Nanobody mutants against a nitroreductase domain from Halomonas

The target is a nitroreductase domain-containing protein from Halomonas, and the starting design is a nanobody (VHH). Every structure here is a computer model and every verdict on binding comes from a predicted interface score, not from an experiment. Residues are numbered sequentially along each chain as shown.

Target sequence: MHIHVLVRRVSELKHGVYEYEWNTHSLKLLDDKSPEGNLTGVGIGEQPWLEESAVVIALGANFDGPVKYFESQLPRGERGVRYVFMESGAAAQNAHLQATALGLGFVLVAGFDDAKAKNAFQFAPGFEPTALFCIGQRDD

Starting nanobody: QVQLQESGGGLVQAGGSLRLSCVASGRNFQLWVMVWFRQAPGKERKFVAAIWDKRTKYAESVKGRFTISRDNAKNTVHLQMNSLKPEDTAVYYCHSFDIVLMQFYWGKGTQVTVSS

The two are predicted to dock like this:
């Protein structure tokens, strides 16, 4: 499982697009350009939270071939393959319930243009976005 | 493995104040939702306060008396508890939600006792 994070407004964290590094448990900055408008046209229908949220988290998975699975099966991430197939729907639902119960603005987006989302979040070839989580909406 | 360590509990007279702290081991703390819960003897664990970035939420029973804050440089969340009442007596638990990994962690708790 690959995790990419678009940061717009989080104190003490530079805006940009990040990749989560499983081996160091850190965020690697991929692009520090302003993310305003970066998700234009990504959502299917009216989904203003894609542009208004403080953070958007994108999950990506490799569904195209067995060779790409080894990246999520590296010794530090071997369990990730099972979690990708089991967790994308269940994890999204659980995260939504917990964020709502705590009063934090949290929106799951499953209706998006795959190619535009892949490009905006800079997923490597062979990895496809499966879910987007919008957190901390503007007037929240 | 992420660990949460609470401190600052103790015995205090009604009307007094305490400041609880919770230190997290882990990366990307600035993205975590940090939460305080409390559990009185024989009762269910109940929400007290939460913080994400600069946003906060409080239980009605503590609003105006308790303040949650965070220090991301020290991986620490605080709960300032003022105007304490005997009904605030409980074990206070630090709880976290790592939004990047969608993982939940609990501390071991710290006892707060408010005497009449």
């Amino acid at each position: 499982m690959h995790i990419h994070v678009l940061v717009r407004r989080v104190s003490e964290l530079k805006h940009g697009v990040y990749e989560y590094e499983w081996n160091t448990h850190s965020l690697k900055l991929l692009d520090d350009k302003s993310p305003e408008g970066n998700l234009t046209g990504v959502g299917i229908g009216e989904q203003p939270w894609l542009e208004e949220s403080a953070v958007v988290i994108a999950l990506g998975a490799n569904f195209d071939g067995p060779v790409k699975y080894f990246e999520s099966q590296l010794p530090r991430g071997e369990r990730g393959v099972r979690y990708v197939f089991m967790e994308s729907g269940a994890a999204a639902q659980n995260a939504h319930l917990q964020a709502t119960a705590l009063g934090l603005g949290f929106v799951l987006v499953a209706g998006f243009d795959d190619a535009k989302a892949k490009n905006a979040f800079q997923f490597a070839p062979g990895f496809e976005p499966t879910a987007l989580f919008c957190i901390g909406q503007r007037d929240d | 493995q992420v660990q949460l360590q609470e401190s600052g509990g103790g015995l205090v007279q009604a009307g007094g104040s305490l400041r609880l702290s919770c230190v997290a081991s882990g990366r990307n703390f600035q993205l975590w939702v940090m939460v305080w819960f409390r559990q009185a003897p024989g009762k269910e664990r109940k929400f007290v306060a939460a913080i994400w970035d600069k946003r906060t939420k409080y239980a009605e029973s503590v609003k105006g008396r308790f303040t949650i804050s965070r220090d991301n440089a020290k991986n620490t969340v605080h709960l300032q508890m003022n105007s304490l009442k005997p009904e605030d007596t409980a074990v206070y638990y630090c709880h976290s939600f790592d939004i990047v990994l969608m993982q939940f962690y609990w501390g071991k708790g710290t006892q707060v006792t408010v005497s009449s």

The starting design lays all three CDRs on the target. In CDR1, Arg27 and Asn28 meet His25 and Leu27 of the target, while Leu31 rests on target Val10 and Leu13. In CDR2, Asp53 holds target Ser11, Trp52 covers a patch that includes Val55, Leu104 and Ile135, and Arg55 forms a salt bridge with Asp140. CDR3 is mostly greasy: Phe97, Ile99, Val100, Leu101 and Met102 reach the target's Ala95, Ile57, Tyr20, Trp22 and Phe133, among others. This design is the first current lead.

1. The first mutant has glutamine in place of Ile99, in the middle of CDR3. It is expected to be a much weaker binder, so the starting design stays the current lead. Ile99 sits against target Ile57 and Ile135, two greasy strand residues. The model gives no reliable placement for the glutamine, so its contacts are unknown. A likely reason is that a polar amide is a poor match for such oily surroundings.

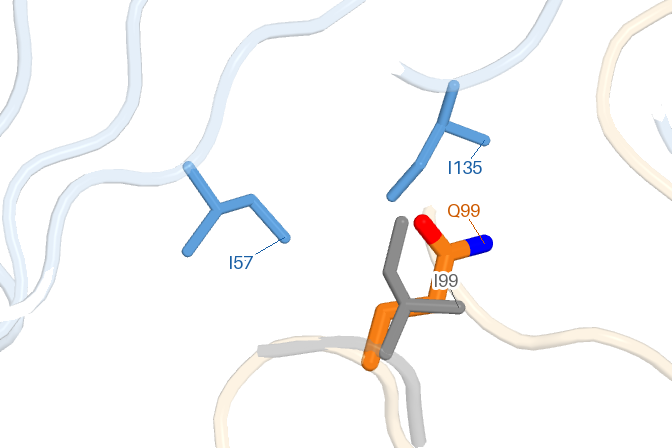
Glutamine (orange) in place of Ile99 (gray), laid onto the earlier pose beside target Ile57 and Ile135 (blue). Each close-up shows one of several predicted models, with close polar atoms joined by dashes; the text goes by what most predictions agree on, which may be fewer bonds.

2. This mutant carries arginine in place of Lys57, near the end of CDR2. It is expected to be a stronger binder and becomes the current lead. Lys57 touches target Leu102, whereas the arginine lies against neighboring Gly103. Elsewhere, the binder's Arg27 gains a hydrogen bond to the backbone of target Thr24. The positive charge is kept, so charge alone does not explain the gain; arginine's broader, flatter head group may simply suit this loop better.

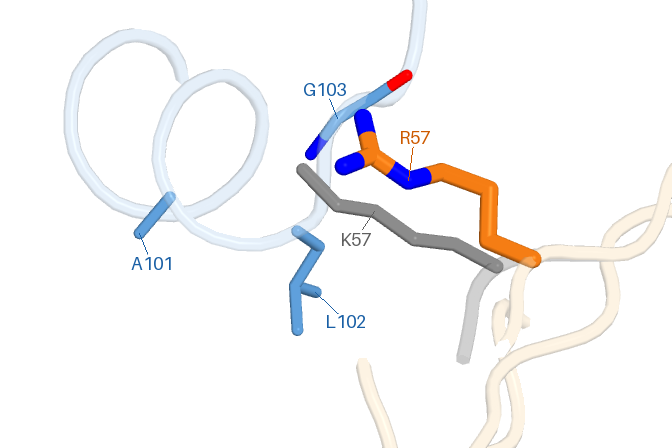
Arginine in place of Lys57, with target Ala101, Leu102 and Gly103.

3. Two CDR2 mutations come together here: asparagine in place of Asp53 and glycine in place of Arg55. The pair is expected to be a much weaker binder than the current lead, which stands. Asp53 packs against target Val10 and Ser11 and hydrogen-bonds to Ser11, at both its backbone and its side chain. Arg55, in this lead, hydrogen-bonds to the backbone of target Gly136 and Gln137. Neither replacement is placed reliably. One mutation removes a charge and the other a whole side chain, and either loss could matter; the pair cannot say which does.

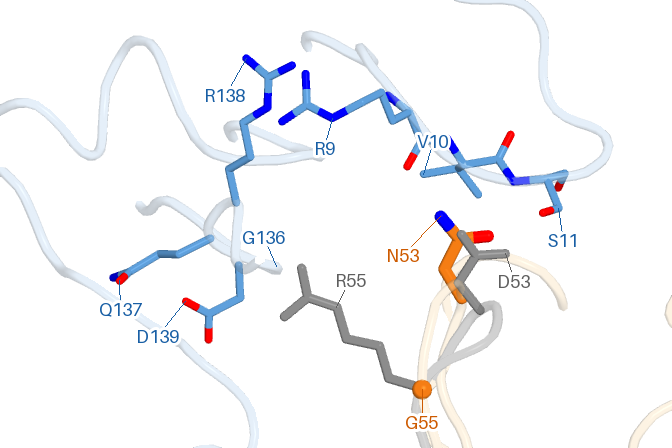
Asparagine in place of Asp53 and glycine in place of Arg55, laid onto the earlier pose near target Arg9, Val10, Ser11, Gly136, Gln137, Arg138 and Asp139.

4. Tyrosine goes in twice, in place of Val35 in CDR1 and in place of Lys54 in CDR2. The mutant is expected to be a much weaker binder, and the current lead is unchanged. Val35 packs against target Leu102, while Lys54 only grazes Ser11. No trustworthy position emerges for either tyrosine. The bulk of a tyrosine where a small valine had fitted may be the trouble, though the two mutations are not separated.

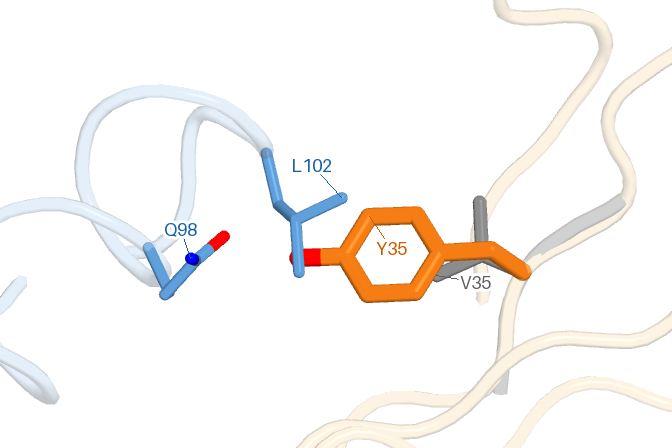
Tyrosine in place of Val35, laid onto the earlier pose near target Gln98 and Leu102.

5. Phenylalanine stands in place of Trp52 in CDR2. This mutant is expected to be a stronger binder and takes over as the current lead. Trp52 touches target Ala54, Val55, Leu104, Ile135 and Gly136; the phenylalanine keeps only the last two. Meanwhile Arg57 gains a hydrogen bond to the backbone of target Leu102, and Ile99 packs against Ile57. The residue's own contacts shrink, so the benefit may come from a smaller ring letting its neighbors settle.

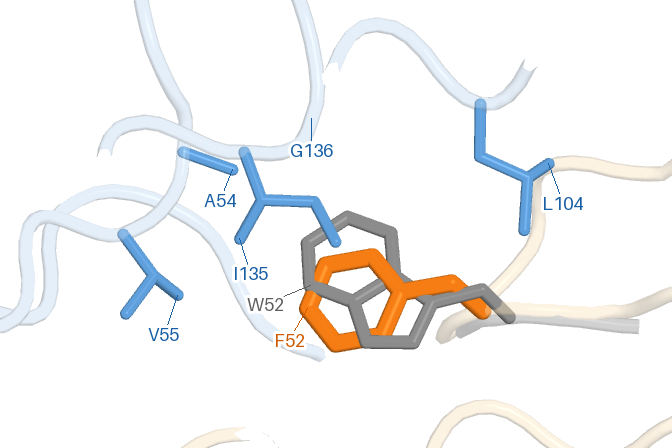
Phenylalanine in place of Trp52, with target Ala54, Val55, Leu104, Ile135 and Gly136.

6. Here phenylalanine replaces Leu31 in CDR1 and tyrosine replaces Ile99 in CDR3. Together they are expected to make a much weaker binder, and the current lead holds. Leu31 packs against target Val10, Leu13 and Val55; Ile99 against Val55, Ile57 and Ile135. The model cannot place either new ring with any assurance. Both are larger than the side chains they replace, which may disturb a snug greasy contact, but the blame cannot be divided.

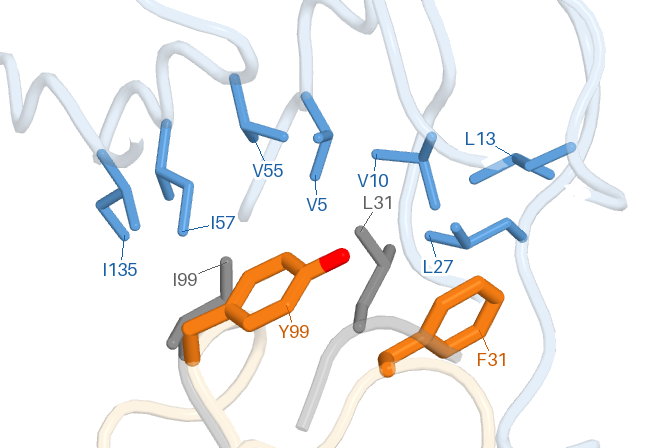
Phenylalanine in place of Leu31 and tyrosine in place of Ile99, near target Val5, Val10, Leu13, Leu27, Val55, Ile57 and Ile135.

7. The next mutant has methionine in place of Ala50 in CDR2 and isoleucine in place of Leu101 in CDR3. It is expected to be a stronger binder and is the new current lead. Ala50 packs against target Leu104; the methionine lightly brushes Leu102 and Gly103. The isoleucine keeps Leu101's contacts with Tyr20 and Trp22 and adds Ile3. Phe52 and Phe97 both gain contact with Leu104, while Arg57 no longer packs against Leu102. Extra greasy contact plausibly helps, with credit shared between the mutations.

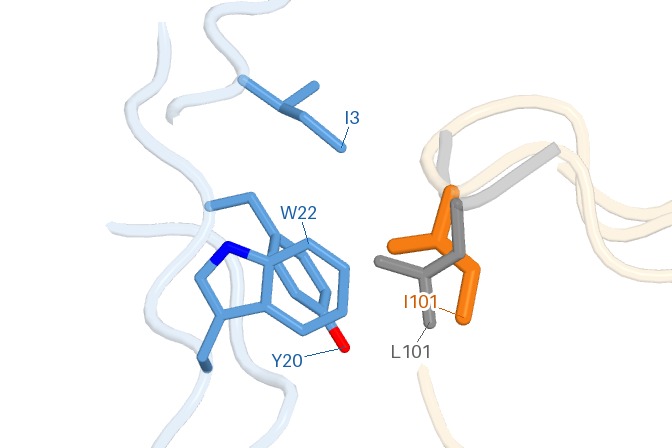
Isoleucine in place of Leu101, with target Ile3, Tyr20 and Trp22.

8. Tryptophan in place of Phe97, in CDR3, is the only mutation here. The mutant is expected to bind about as well as the current lead, and it is not carried forward. Phe97 packs against target Ala95, Leu104 and Phe106; tryptophan keeps Ala95 but trades the others for Gln98 and Ala99. Nearby, the binder's His95 gains a hydrogen bond to Gln98, and Phe104 touches Asn94. One large aromatic replaces another, and the gains and losses seem to balance.

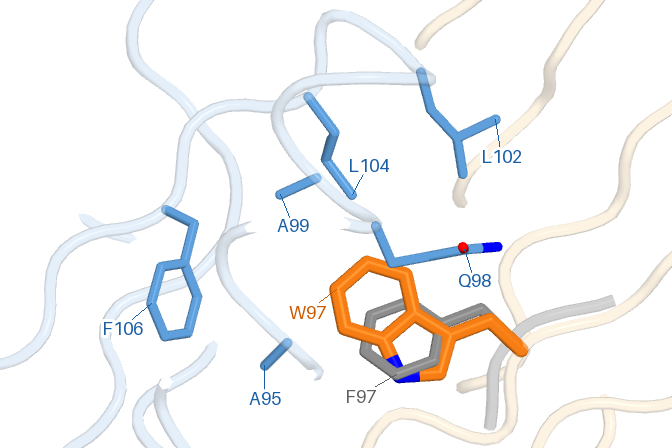
Tryptophan in place of Phe97, with target Ala95, Gln98, Ala99, Leu102, Leu104 and Phe106.

9. Three mutations arrive at once: valine in place of Met50, threonine in place of Ile101 and lysine in place of Met102. The result is expected to be a much weaker binder, leaving the current lead in place. Valine packs against target Thr100 and Leu104. Threonine keeps Tyr20 and Trp22 but loses Ile3, and lysine keeps Phe133 but loses Leu59 and Ala95. Contacts made by Phe37, Phe97 and Ile99 also thin out. A charged lysine in a greasy site is a plausible culprit, though nothing here isolates it.

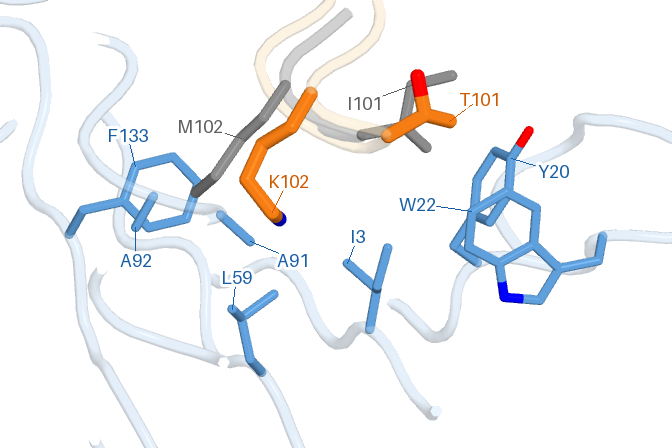
Lysine in place of Met102 and threonine in place of Ile101, with target Ile3, Tyr20, Trp22, Leu59, Ala91, Ala92 and Phe133.

10. Leucine takes the place of Phe104, late in CDR3. No real change is expected in binding strength, and the current lead stays as it is. Phe104 packs against target Ala95 and Gln98, while leucine reaches only Gln98. Phe97 swaps Leu104 for Gln98, and the binder's Gln30 leaves Val10 and Leu13 to pack against Glu12 and hydrogen-bond to its backbone. Both side chains at 104 are greasy, which may be why so little changes.

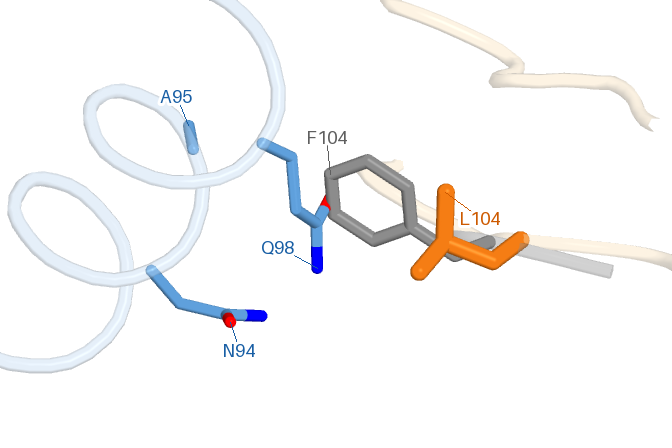
Leucine in place of Phe104, with target Asn94, Ala95 and Gln98.

11. This mutant combines lysine in place of Arg55, tryptophan in place of Phe97 and threonine in place of Phe104. It is expected to be a stronger binder and becomes the current lead. Arg55 hydrogen-bonds to the backbone of target Gly136, whereas lysine only skims Gly103, Leu104 and Asp140. Tryptophan again meets Ala95, Gln98 and Ala99, and threonine barely reaches Gln98. Gln30 gains its Glu12 contacts and Met50 packs against Leu102, but Val33 and Phe37 each lose a leucine contact. Tryptophan 97 alone left binding level, so the gain seems to need its partners; the contacts do not show how.

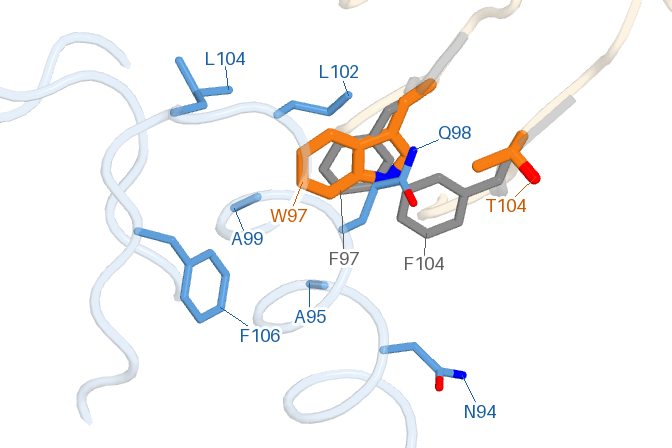
Tryptophan in place of Phe97 and threonine in place of Phe104, with target Asn94, Ala95, Gln98, Ala99, Leu102, Leu104 and Phe106.

12. Tyrosine in place of Asp53, in CDR2, is tried by itself. It is expected to be a weaker binder, and the current lead remains. Asp53 packs against target Val10 and Ser11 and hydrogen-bonds to Ser11; the tyrosine touches only Ala54. Gln30 also loses its contacts with Glu12. The likely cost is the aspartate's polar hold on Ser11, which the tyrosine does not replace.

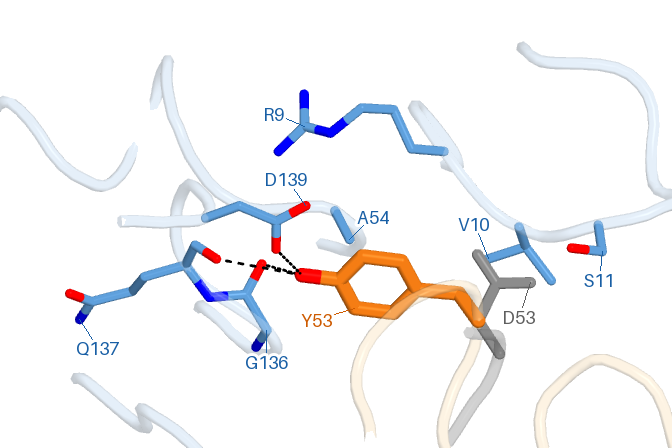
Tyrosine in place of Asp53, with target Arg9, Val10, Ser11, Ala54, Gly136, Gln137 and Asp139.

13. Glutamine replaces Trp97 in CDR3. The mutant is expected to be a much weaker binder, so the current lead is kept. Trp97 packs against target Ala95, Gln98 and Ala99; glutamine holds on to Gln98 and adds Leu102, but leaves both alanines. His95 loses its hydrogen bond to Gln98, while Phe52 gains Ile135. The loss of a broad aromatic surface probably matters most.

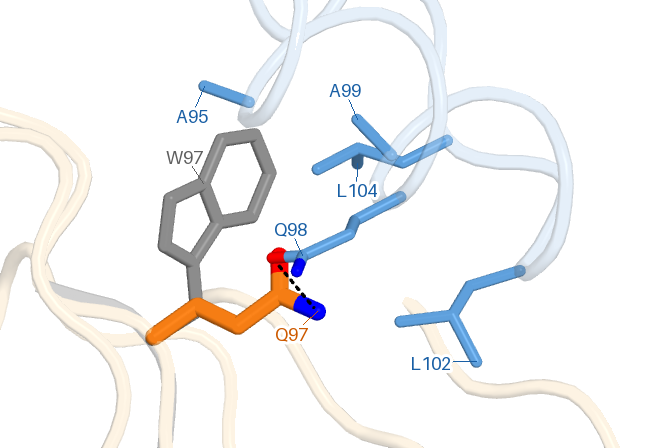
Glutamine in place of Trp97, with target Ala95, Gln98, Ala99, Leu102 and Leu104.

14. Tryptophan in place of Phe52, leucine in place of Ile101 and proline in place of Thr104 make up this mutant. It is expected to be a much weaker binder than the current lead, which stands. Tryptophan touches target Ala54, Val55, Leu104, Ile135 and Gly136, where Phe52 touches only Leu104. Leucine keeps Tyr20 and Trp22, and proline still just grazes Gln98. Gln30 leaves Glu12 for Val10, and Trp97 gains two leucine contacts. The contacts, if anything richer overall, do not explain the drop.

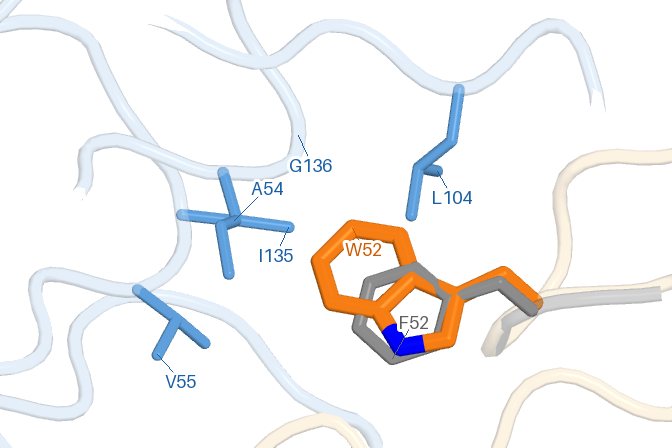
Tryptophan in place of Phe52, with target Ala54, Val55, Leu104, Ile135 and Gly136.

15. Phenylalanine in place of Lys55 tests the tip of CDR2. Predicted binding is about level, and the mutation is not carried forward. Lys55 merely skims target Gly103, Leu104 and Asp140, whereas phenylalanine packs against Leu104 and Gln137. Met50 shifts from Leu102 to Leu104. A greasy ring can evidently stand in for a loosely held charge here, without a predicted benefit.

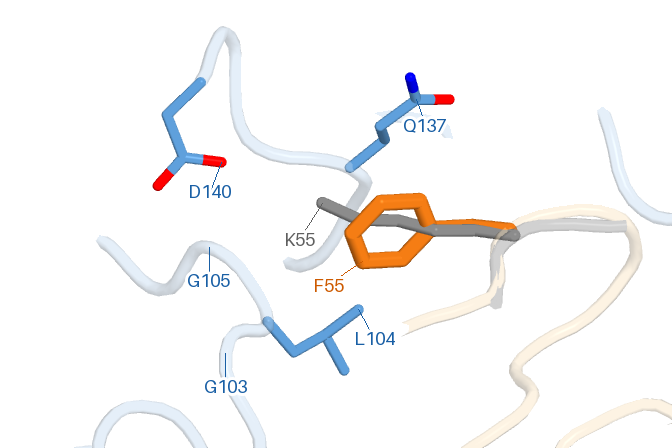
Phenylalanine in place of Lys55, with target Gly103, Leu104, Gly105, Gln137 and Asp140.

16. The mutations are aspartate in place of Arg27, tyrosine in place of Met50 and methionine in place of Val100. The mutant is expected to be a much weaker binder, and the current lead is retained. Aspartate still touches target His25 but lacks Arg27's hydrogen bond to the backbone of Thr24. Tyrosine packs against Leu102 and Leu104, and methionine keeps Val5 and Tyr20. Gln30 leaves Glu12, and Arg57 loses a hydrogen bond to the backbone of Ala101. Reversing the charge at position 27 may contribute, but the three mutations are not separated.

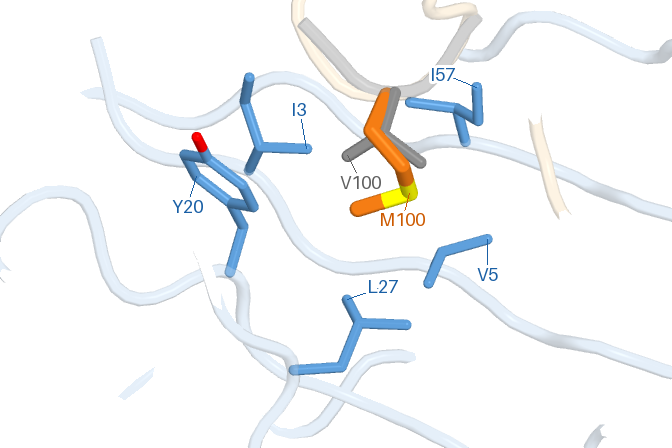
Methionine in place of Val100, with target Ile3, Val5, Tyr20, Leu27 and Ile57.

The best design overall is therefore the mutant from paragraph 11. It differs from the starting nanobody by methionine 50, phenylalanine 52, lysine 55, arginine 57, tryptophan 97, isoleucine 101 and threonine 104, and it is expected to be a much stronger binder than the start.

Final nanobody: QVQLQESGGGLVQAGGSLRLSCVASGRNFQLWVMVWFRQAPGKERKFVAMIFDKKTRYAESVKGRFTISRDNAKNTVHLQMNSLKPEDTAVYYCHSWDIVIMQTYWGKGTQVTVSS

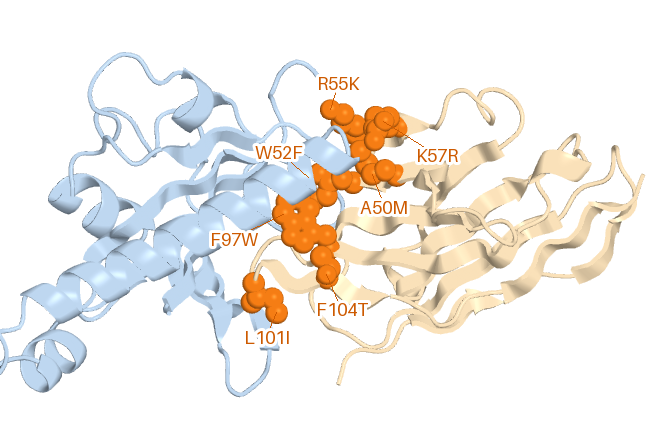
The whole final complex, with the target in pale blue, the nanobody in pale orange and the side chains that differ from the start as orange spheres.

What this target wants from a binder, as far as the predictions go, is a greasy CDR3 flanked by a few well-placed polar contacts. Position 99 favors isoleucine against Val55, Ile57 and Ile135: glutamine alone is heavily penalized, and tyrosine fails in company with a second mutation. Position 97 favors a large aromatic near Ala95 and Gln98; phenylalanine and tryptophan come out level, and glutamine does badly. Positions 101 and 102 appear to suit greasy side chains facing Tyr20, Trp22 and Phe133, though they were only changed in groups.

In CDR2, aspartate 53 is worth keeping for its grip on Ser11, arginine is preferred to lysine at 57, and phenylalanine is preferred to tryptophan at 52. Position 55 is tolerant, with lysine and phenylalanine level, although glycine appears in a failed pair. Position 104 accepts phenylalanine or leucine equally, and threonine belongs to the best design. Methionine 50, arginine 27, leucine 31 and valine 35 all sit in that design too, but their replacements were tested only alongside others, so their importance is less certain.

The predictions advise against polar side chains in the greasy center of CDR3 and against giving up the Ser11 contact. They also warn against judging a mutation by its number of contacts: the smaller ring at 52 is favored even though it touches less.